An aspartate on a helix of the target, an antibiotic biosynthesis monooxygenase from the Cyanobacteriota/Melainabacteria group, places a negative charge beside a run of hydrophobic side chains. The starting binder, a 125-residue nanobody, meets it with its CDR2 loop.

Target sequence: MSSSNGKPLCLIVKVKAVPGKELELKEVLTRMIEPTRQEPGCIAYQLYANEKSDTFFFYELWETAAHLDAHGKTEHYQRLVKERVGLVADGGENTRLEEVLV

Starting nanobody sequence: QVQLVESGGGSVQAGGSLRLSCAASGRTISDYNVAWFRQAPGKERENVAVIKNLTGSTYYAESVKGRFTISRDNAKNTVYLQMNSLKPEDTAVYYCAAGNNYFSNPDDESDYSYWGQGTQVTVSS

This is the structural model for those sequences.
Amino acid sequence: MSSSNGKPLCLIVKVKAVPGKELELKEVLTRMIEPTRQEPGCIAYQLYANEKSDTFFFYELWETAAHLDAHGKTEHYQRLVKERVGLVADGGENTRLEEVLV
Amino acid sequence: QVQLVESGGGSVQAGGSLRLSCAASGRTISDYNVAWFRQAPGKERENVAVIKNLTGSTYYAESVKGRFTISRDNAKNTVYLQMNSLKPEDTAVYYCAAGNNYFSNPDDESDYSYWGQGTQVTVSS
């Protein structure tokens, strides 16, 4: 499975905080931003919160699937895997996106 | 809720082949990391193979590498495990598992929320 014939891989990751852990989760997720943006193949990596600040969204754009695979092996990603324990209500949801062309 | 149903198990002589199927309903299988686990009598359940939802990348346990292949057919909403060169030590109940977990460790069964009921594979000498 590959991105659409040379198109970047686009995804949204939704992460909902355990009630009462919103600020702690936000801090853990925020630490991902700078190291991830320095990775090869990272075109975009942005963190958003809904208005209540209890649900967070990463918008991610990667040059290739191989770059996204490498992201999952980085020290900062593995740190997030450990630090998120007890902070995320679900394990997170991810959605692969295709641009809607007009 | 995704429901998973395994099929394709059975008895085969050593050196033979089997293909296991994991049919998903309720949700689209490609939205999940999907793994095969197996449990031999008296042993802990162990990861055999994984196919990742975002990248399609695959992972295999060292004991099956080069003999087993995991694949996905999105049109049939099904994940397969092709098992070649089977050995008696491959005898186990095989389970299909799915997790949509951004932070998952693909070989850790606690990161998979949905499990099939299992299918028996028996490999005789």
């Amino acid at each position: 499975m590959s991105s659409s014939n040379g198109k970047p891989l686009c995804l949204i990751v939704k992460v909902k905080a355990v009630p009462g852990k919103e600020l702690e989760l936000k801090e853990v997720l925020t630490r991902m931003i700078e190291p991830t943006r320095q990775e090869p193949g990272c075109i975009a990596y942005q963190l958003y919160a809904n208005e209540k600040s209890d649900t967070f969204f990463f918008y991610e754009l990667w040059e290739t699937a191989a770059h996204l695979d490498a992201h999952g092996k980085t020290e900062h990603y593995q740190r997030l895997v450990k630090e998120r324990v007890g902070l995320v209500a679900d394990g997170g949801e991810n959605t692969r996106l295709e641009e809607v062309l007009v | 809720q995704v429901q998973l149903v395994e099929s394709g198990g059975g008895s085969v002589q050593a050196g033979g082949s089997l293909r296991l199927s994991c049919a998903a309903s309720g949700r689209t299988i490609s939205d999940y990391n999907v793994a095969w686990f197996r449990q031999a009598p008296g042993k802990e359940r162990e990861n055999v193979a994984v196919i990742k939802n975002l990248t399609g990348s695959t992972y295999y346990a060292e004991s099956v590498k080069g003999r087993f292949t995991i694949s996905r057919d999105n049109a049939k909403n099904t994940v397969y495990l092709q098992m070649n060169s089977l050995k008696p030590e491959d005898t186990a109940v095989y389970y299909c598992a799915a997790g949509n977990n951004y932070f998952s460790n693909p070989d850790d069964e606690s990161d998979y929320s949905y499990w099939g009921q299992g299918t028996q594979v028996t490999v005789s000498s």

Numbering runs sequentially along each chain and follows no antibody scheme. All structures here are computer models, and all outcomes are predicted from them rather than measured.

That aspartate, Asp69, forms a salt bridge with binder Lys52 and hydrogen bonds with binder Thr55 and Ser57. In the binder's CDR3, Tyr102 lies against target Val13 and Tyr77, Phe103 rests on target Val15, Leu80 and Arg84, and Asp111 pairs with that arginine. Each variant changes the binder and is compared with the reference, the best design so far, from which it is made.

## Variant 1

Q: If the binder carried the change of serine 57 to proline, would its predicted binding get stronger?

A: No, it is predicted to weaken. Ser57 hydrogen-bonds to target Asp69, whereas the variant cannot be placed reliably on the target. Proline lacks a hydroxyl and restricts the backbone, and either could unsettle CDR2.

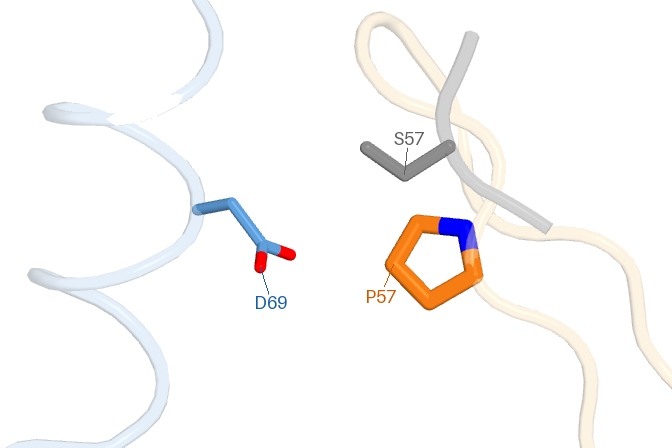
Serine 57 to proline, with the old side chain in gray, the new one in orange and target Asp69 in blue. Throughout, dashed lines are the polar contacts of just the one model drawn; some don't hold up in repeat predictions, and the text doesn't count them.

## Variant 2

Q: Does changing serine 57 to asparagine and asparagine 101 to serine strengthen predicted binding?

A: No, predicted binding gets weaker. In the reference, Ser57 bonds to target Asp69 and Asn101 lies against target Gly91. Both replacements are polar, yet no dependable complex emerges, and their effects cannot be separated.

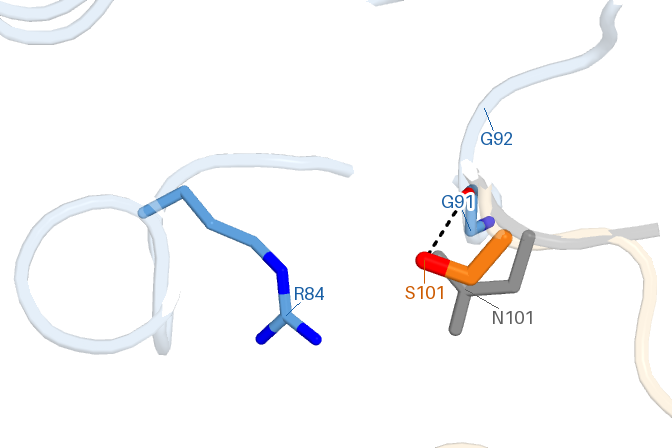
Asparagine 101 to serine, with target Arg84, Gly91 and Gly92.

## Variant 3

Q: Is modelled binding worse or better with threonine 55 to isoleucine and asparagine 100 to histidine?

A: Worse. Thr55 sits against the target helix and bonds to its Asp69, while Asn100 bonds to the backbone of target Asn94. The larger replacements may fit poorly, but the variant's placement is too uncertain to tell.

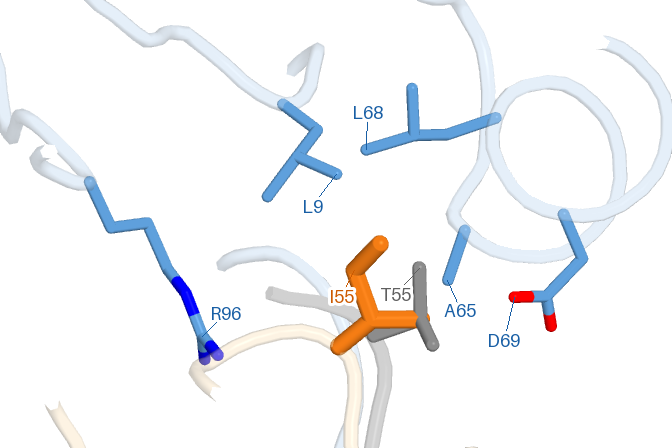
Threonine 55 to isoleucine, overlaid on the reference pose near target Ala65, Leu68 and Asp69.

## Variant 4

Q: If the binder carried glycine 56 to valine, would its computed binding get stronger?

A: No, it is expected to stay about the same. Neither residue makes a lasting target contact from this CDR2 position. Binder Phe103 picks up target Leu29 without evident benefit, so the starting design remains the reference.

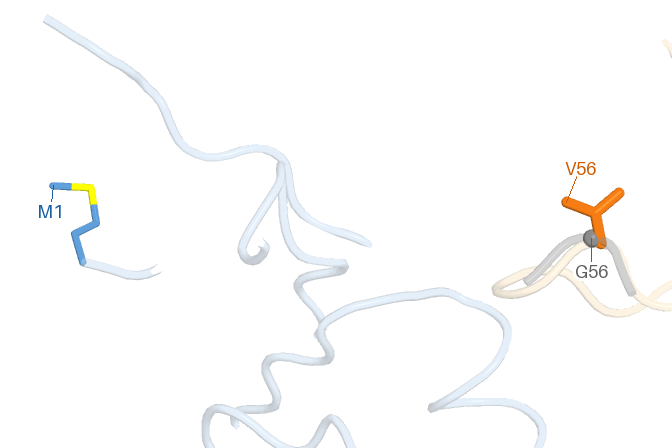
Glycine 56 to valine, with target Met1.

## Variant 5

Q: Does threonine 55 to isoleucine alone strengthen predicted binding?

A: No, predicted binding gets weaker. Thr55 fits against target Ala65, Leu68 and Asp69 and hydrogen-bonds to the aspartate. With isoleucine, the model finds no convincing arrangement. The side chain is still branched but has no hydroxyl, which suggests that this carboxylate needs a polar partner.

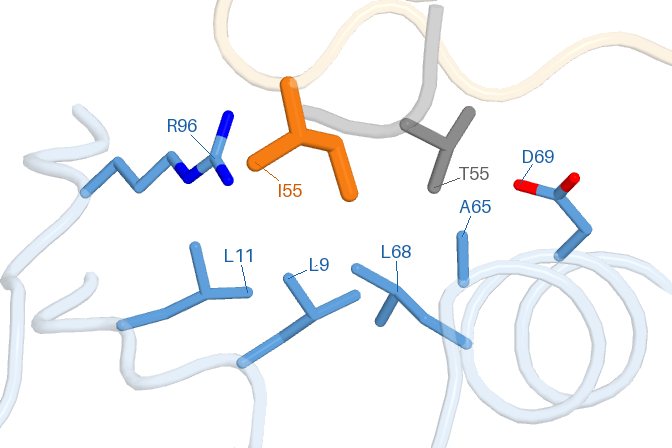
Threonine 55 to isoleucine, with target Leu9, Leu11, Ala65, Leu68 and Asp69.

## Variant 6

Q: Is predicted binding worse or better with asparagine 100 to leucine?

A: Worse. Asn100 in CDR3 hydrogen-bonds to the backbone of target Asn94, and the leucine variant has no well-defined position on the target. The side chains are similar in size, so lost polarity is a plausible cause.

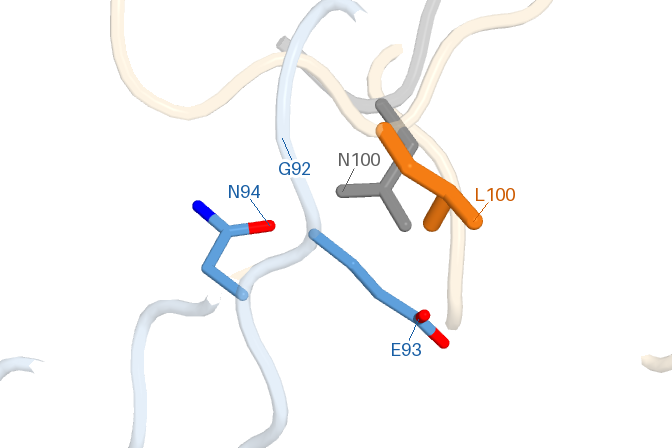
Asparagine 100 to leucine, with target Gly92, Glu93 and Asn94.

## Variant 7

Q: If the binder carried both asparagine 100 to leucine and phenylalanine 103 to leucine, would modelled binding get stronger?

A: No, it is predicted to weaken instead. The variant gives up the amide that bonds to target Asn94 and the ring that rests on target Val15, Leu80 and Arg84. Its own contacts are uncertain. Since Leu100 is unfavorable alone, this says little about position 103.

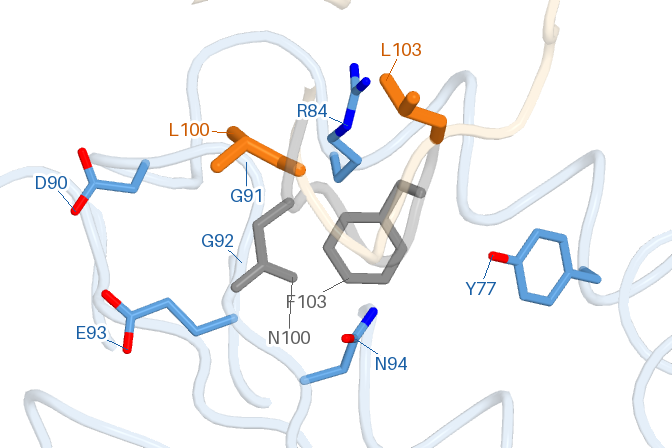
Asparagine 100 to leucine and phenylalanine 103 to leucine, overlaid on the reference pose near target Tyr77, Arg84 and Asn94.

## Variant 8

Q: Does tyrosine 102 to serine strengthen predicted binding?

A: Yes, it greatly strengthens predicted binding. Tyr102 lies against target Val13 and Tyr77 and hydrogen-bonds to Glu60, His71 and Tyr77. Ser102 takes different target partners: it bonds backbone to backbone with Gly91, touches Gly92, and hydrogen-bonds to Asn94 and the backbone of Glu93.

Nearby, binder Phe103 gains contact with target Leu29 and a backbone bond to Arg84, and binder Ser104 gains a backbone bond to target Tyr77. Binder Asn53 loses its bond to target Asn94. The small polar side chain probably lets CDR3 settle more favorably, and this variant becomes the reference.

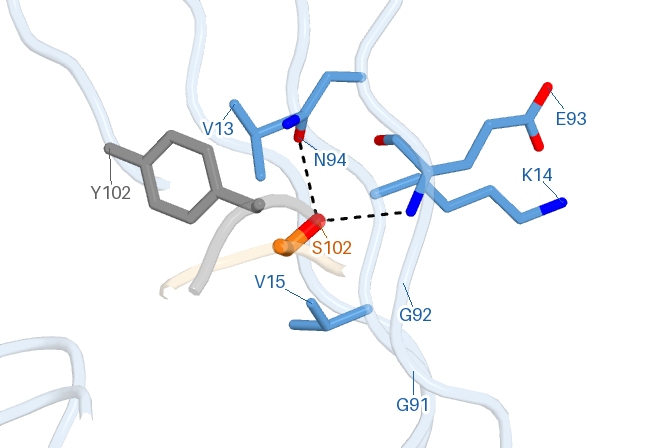
Tyrosine 102 to serine, with target Val13 and Gly91 through Asn94.

## Variant 9

Q: Is computed binding worse or better with lysine 52 to serine and threonine 55 to aspartate?

A: Much worse. Lys52 and Thr55 both engage target Asp69, and no trustworthy complex is found once they are replaced. Removing a positive charge and adding a negative one beside a carboxylate probably turns attraction into repulsion, though each change's share is unknown.

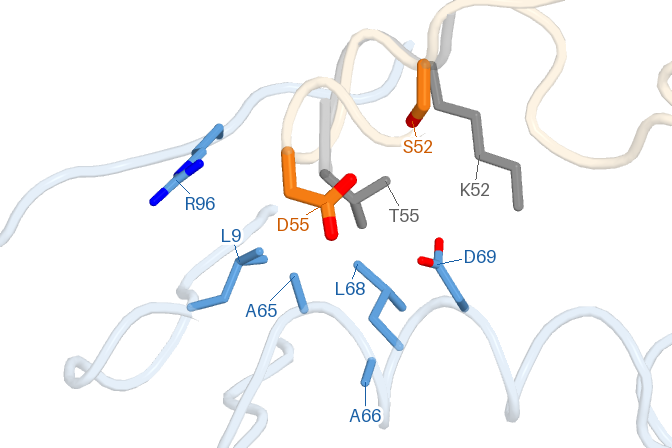
Lysine 52 to serine and threonine 55 to aspartate, overlaid on the reference pose near target Ala65, Leu68 and Asp69.

## Variant 10

Q: If the binder carried asparagine 101 to glycine, would its predicted binding get stronger?

A: No, it is expected to weaken. Asn101 leans on target Gly91, whereas Gly101 makes a backbone hydrogen bond to target Asn94. That bond may not repay the lost packing and the extra flexibility that glycine gives a loop.

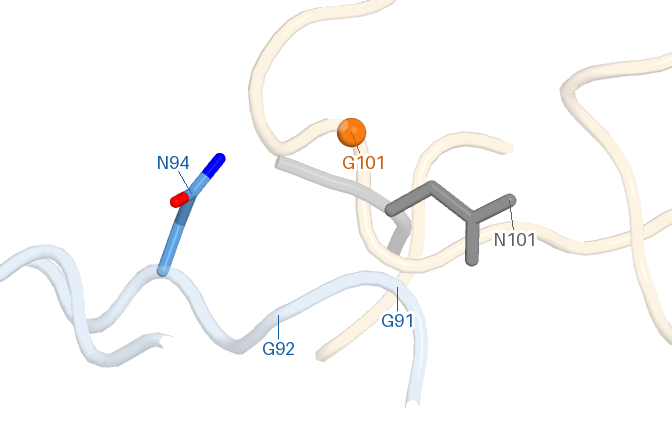
Asparagine 101 to glycine, with target Gly91, Gly92 and Asn94.

## Variant 11

Q: Does serine 104 to asparagine strengthen modelled binding?

A: No, modelled binding gets weaker. The backbone of Ser104 bonds to target Tyr77, which Asn104 only grazes. Binder Phe103 also loses its backbone bond to that tyrosine, although binder Ser102 gains a bond to the backbone of target Lys14. The larger side chain may nudge the loop off the helix.

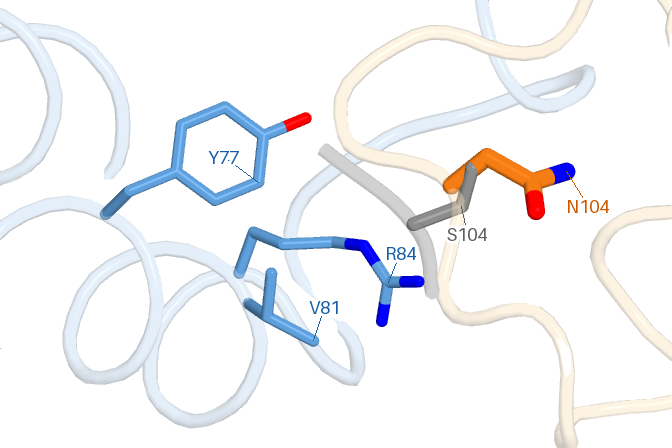
Serine 104 to asparagine, with target Tyr77, Val81 and Arg84.

## Variant 12

Q: Is predicted binding worse or better with leucine 54 to tryptophan and serine 113 to aspartate?

A: Worse. Leu54 touches target Leu68, Asn94 and Arg96. Trp54 exchanges Leu68 for target Leu11 and Thr95 and loses a backbone bond to Arg96, while binder Thr55 loses its bond to target Asp69. The bulky ring may displace CDR2. Position 113 has no stable contact before or after, but its new charge could also matter.

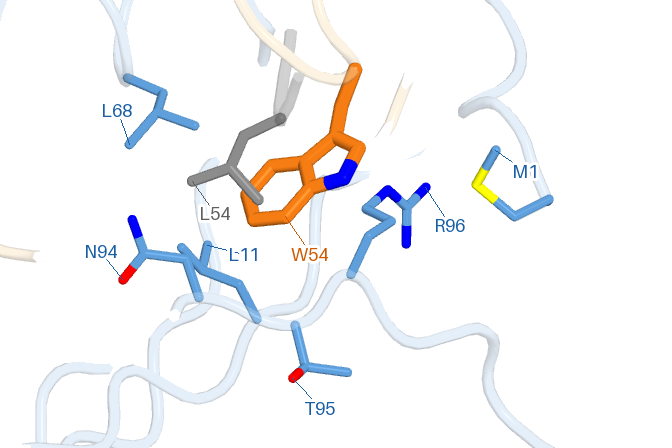
Leucine 54 to tryptophan, with target Leu11, Leu68 and Asn94 through Arg96.

## Variant 13

Q: If the binder carried phenylalanine 103 to leucine as its only new change, would computed binding get stronger?

A: No, it is predicted to weaken. Phe103 fills a largely hydrophobic pocket of target Val13, Val15, Leu29, Phe58, Leu80 and Arg84. Leu103 reaches only Val15, Leu80 and Arg84 and loses the backbone bond to target Tyr77. Leucine seems too small here, despite new contacts from binder Ser102 to target Lys14 and binder Asn105 to target Val81.

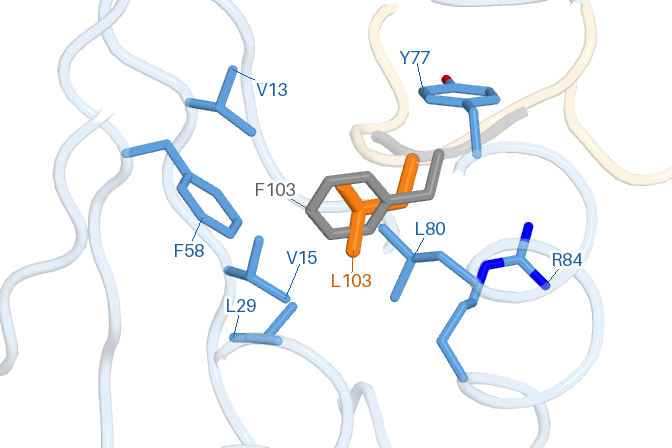
Phenylalanine 103 to leucine, with target Val13, Val15, Leu29, Phe58 and Leu80.

## Variant 14

Q: Does changing leucine 54 to isoleucine and aspartate 111 to glutamate strengthen predicted binding?

A: Yes, it strengthens predicted binding. Ile54 trades target Leu68 for Thr95 while keeping Asn94, Arg96 and its backbone bond to the latter. Glu111 preserves the salt bridge with target Arg84, and binder Phe103 gains packing against target Tyr77. Isoleucine's shape may suit the strand, or glutamate's reach may ease the salt bridge, but neither is tested alone. Both enter the reference, joining Ser102.

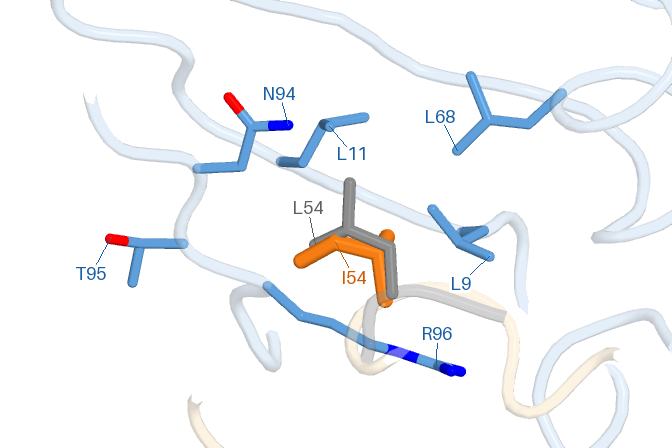
Leucine 54 to isoleucine, with target Leu9, Leu11, Leu68 and Asn94 through Arg96.

## Variant 15

Q: Is modelled binding worse or better with serine 104 to alanine?

A: Much worse. Ala104 rests against target Tyr77 without the backbone hydrogen bond that Ser104 makes. Binder Ser102 loses its contacts with target Gly91, Gly92 and Glu93, while binder Phe103 gains one with target Asn94. Alanine has the same backbone groups as serine, so the hydroxyl may act indirectly, by supporting the loop's shape.

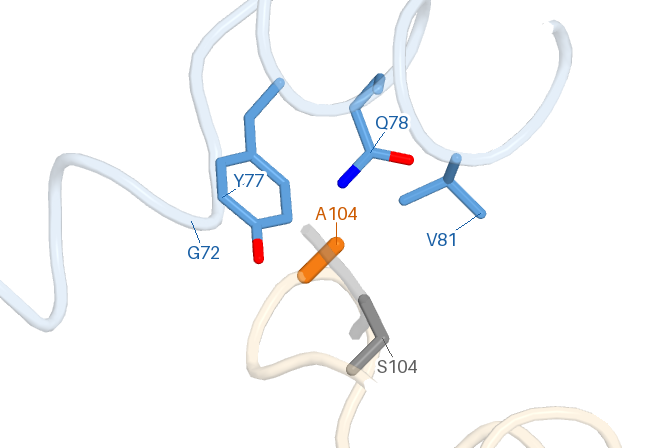
Serine 104 to alanine, with the reference overlaid on the variant's pose near target Tyr77, Gln78 and Val81.

## Variant 16

Q: If the binder carried threonine 55 to histidine and serine 102 to lysine, would its predicted binding get stronger?

A: No, it is expected to weaken sharply. Thr55 bonds to target Asp69, and Ser102 lies along target Gly91 through Asn94. With both hydroxyls replaced by larger groups, the binder finds no credible seat on the target. Either change or both could be responsible.

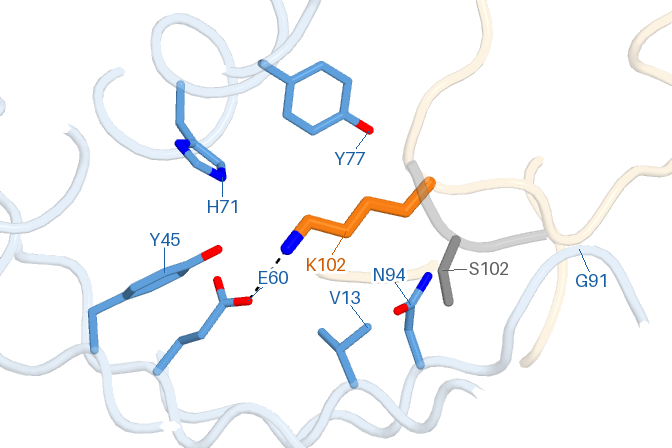
Serine 102 to lysine, with target Val13, Glu60, His71, Tyr77, Gly91 and Asn94.

## Variant 17

Q: Does asparagine 53 to glutamine strengthen computed binding?

A: Yes, it strengthens computed binding. Asn53 only brushes target Asn94, whereas Gln53 hydrogen-bonds to its backbone, probably because an extra methylene brings the amide within reach. Binder Asn100 loses its own bond to that backbone, and binder Ser102 no longer touches target Gly92. The variant becomes the reference despite these losses.

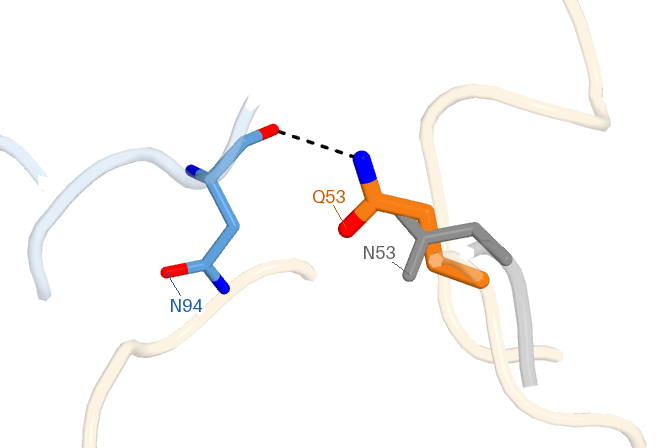
Asparagine 53 to glutamine, with target Asn94.

## The resulting design

The best design is variant 17, which carries asparagine 53 to glutamine, leucine 54 to isoleucine, tyrosine 102 to serine and aspartate 111 to glutamate. Its interface is modelled with confidence, and its predicted binding is far better than that of the start.

Final nanobody sequence: QVQLVESGGGSVQAGGSLRLSCAASGRTISDYNVAWFRQAPGKERENVAVIKQITGSTYYAESVKGRFTISRDNAKNTVYLQMNSLKPEDTAVYYCAAGNNSFSNPDDESEYSYWGQGTQVTVSS

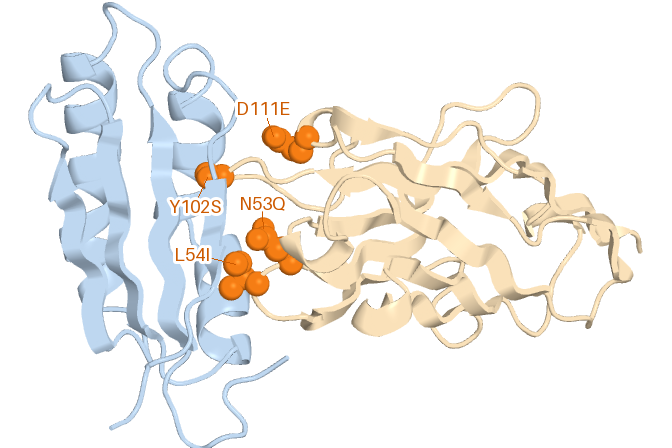
The final complex, with the target in pale blue, the binder in pale orange and the side chains that differ from the start as orange spheres.

## What this target wants

In CDR2, the predictions favor a positive charge and small hydroxyl side chains around target Asp69, supplied by binder Lys52, Thr55 and Ser57. Along the target strand from Asn94 to Arg96, they favor the long amide of binder Gln53 and a medium-sized hydrophobic residue at position 54. Isoleucine there is supported only together with binder Glu111, which keeps a negative charge opposite target Arg84.

In CDR3, they favor the aromatic ring of Phe103 in the target's hydrophobic pocket, flanked by serines. Ser102, the source of the largest predicted gain, bonds to target Gly91, Glu93 and Asn94, while the backbone of Ser104 holds target Tyr77. Asparagine remains the preferred residue of those tried at binder positions 100 and 101.

The predictions argue against removing the polar partners of target Asp69, and against giving the binder bulk at position 102, a smaller side chain at 103, or even a close relative of serine at 104.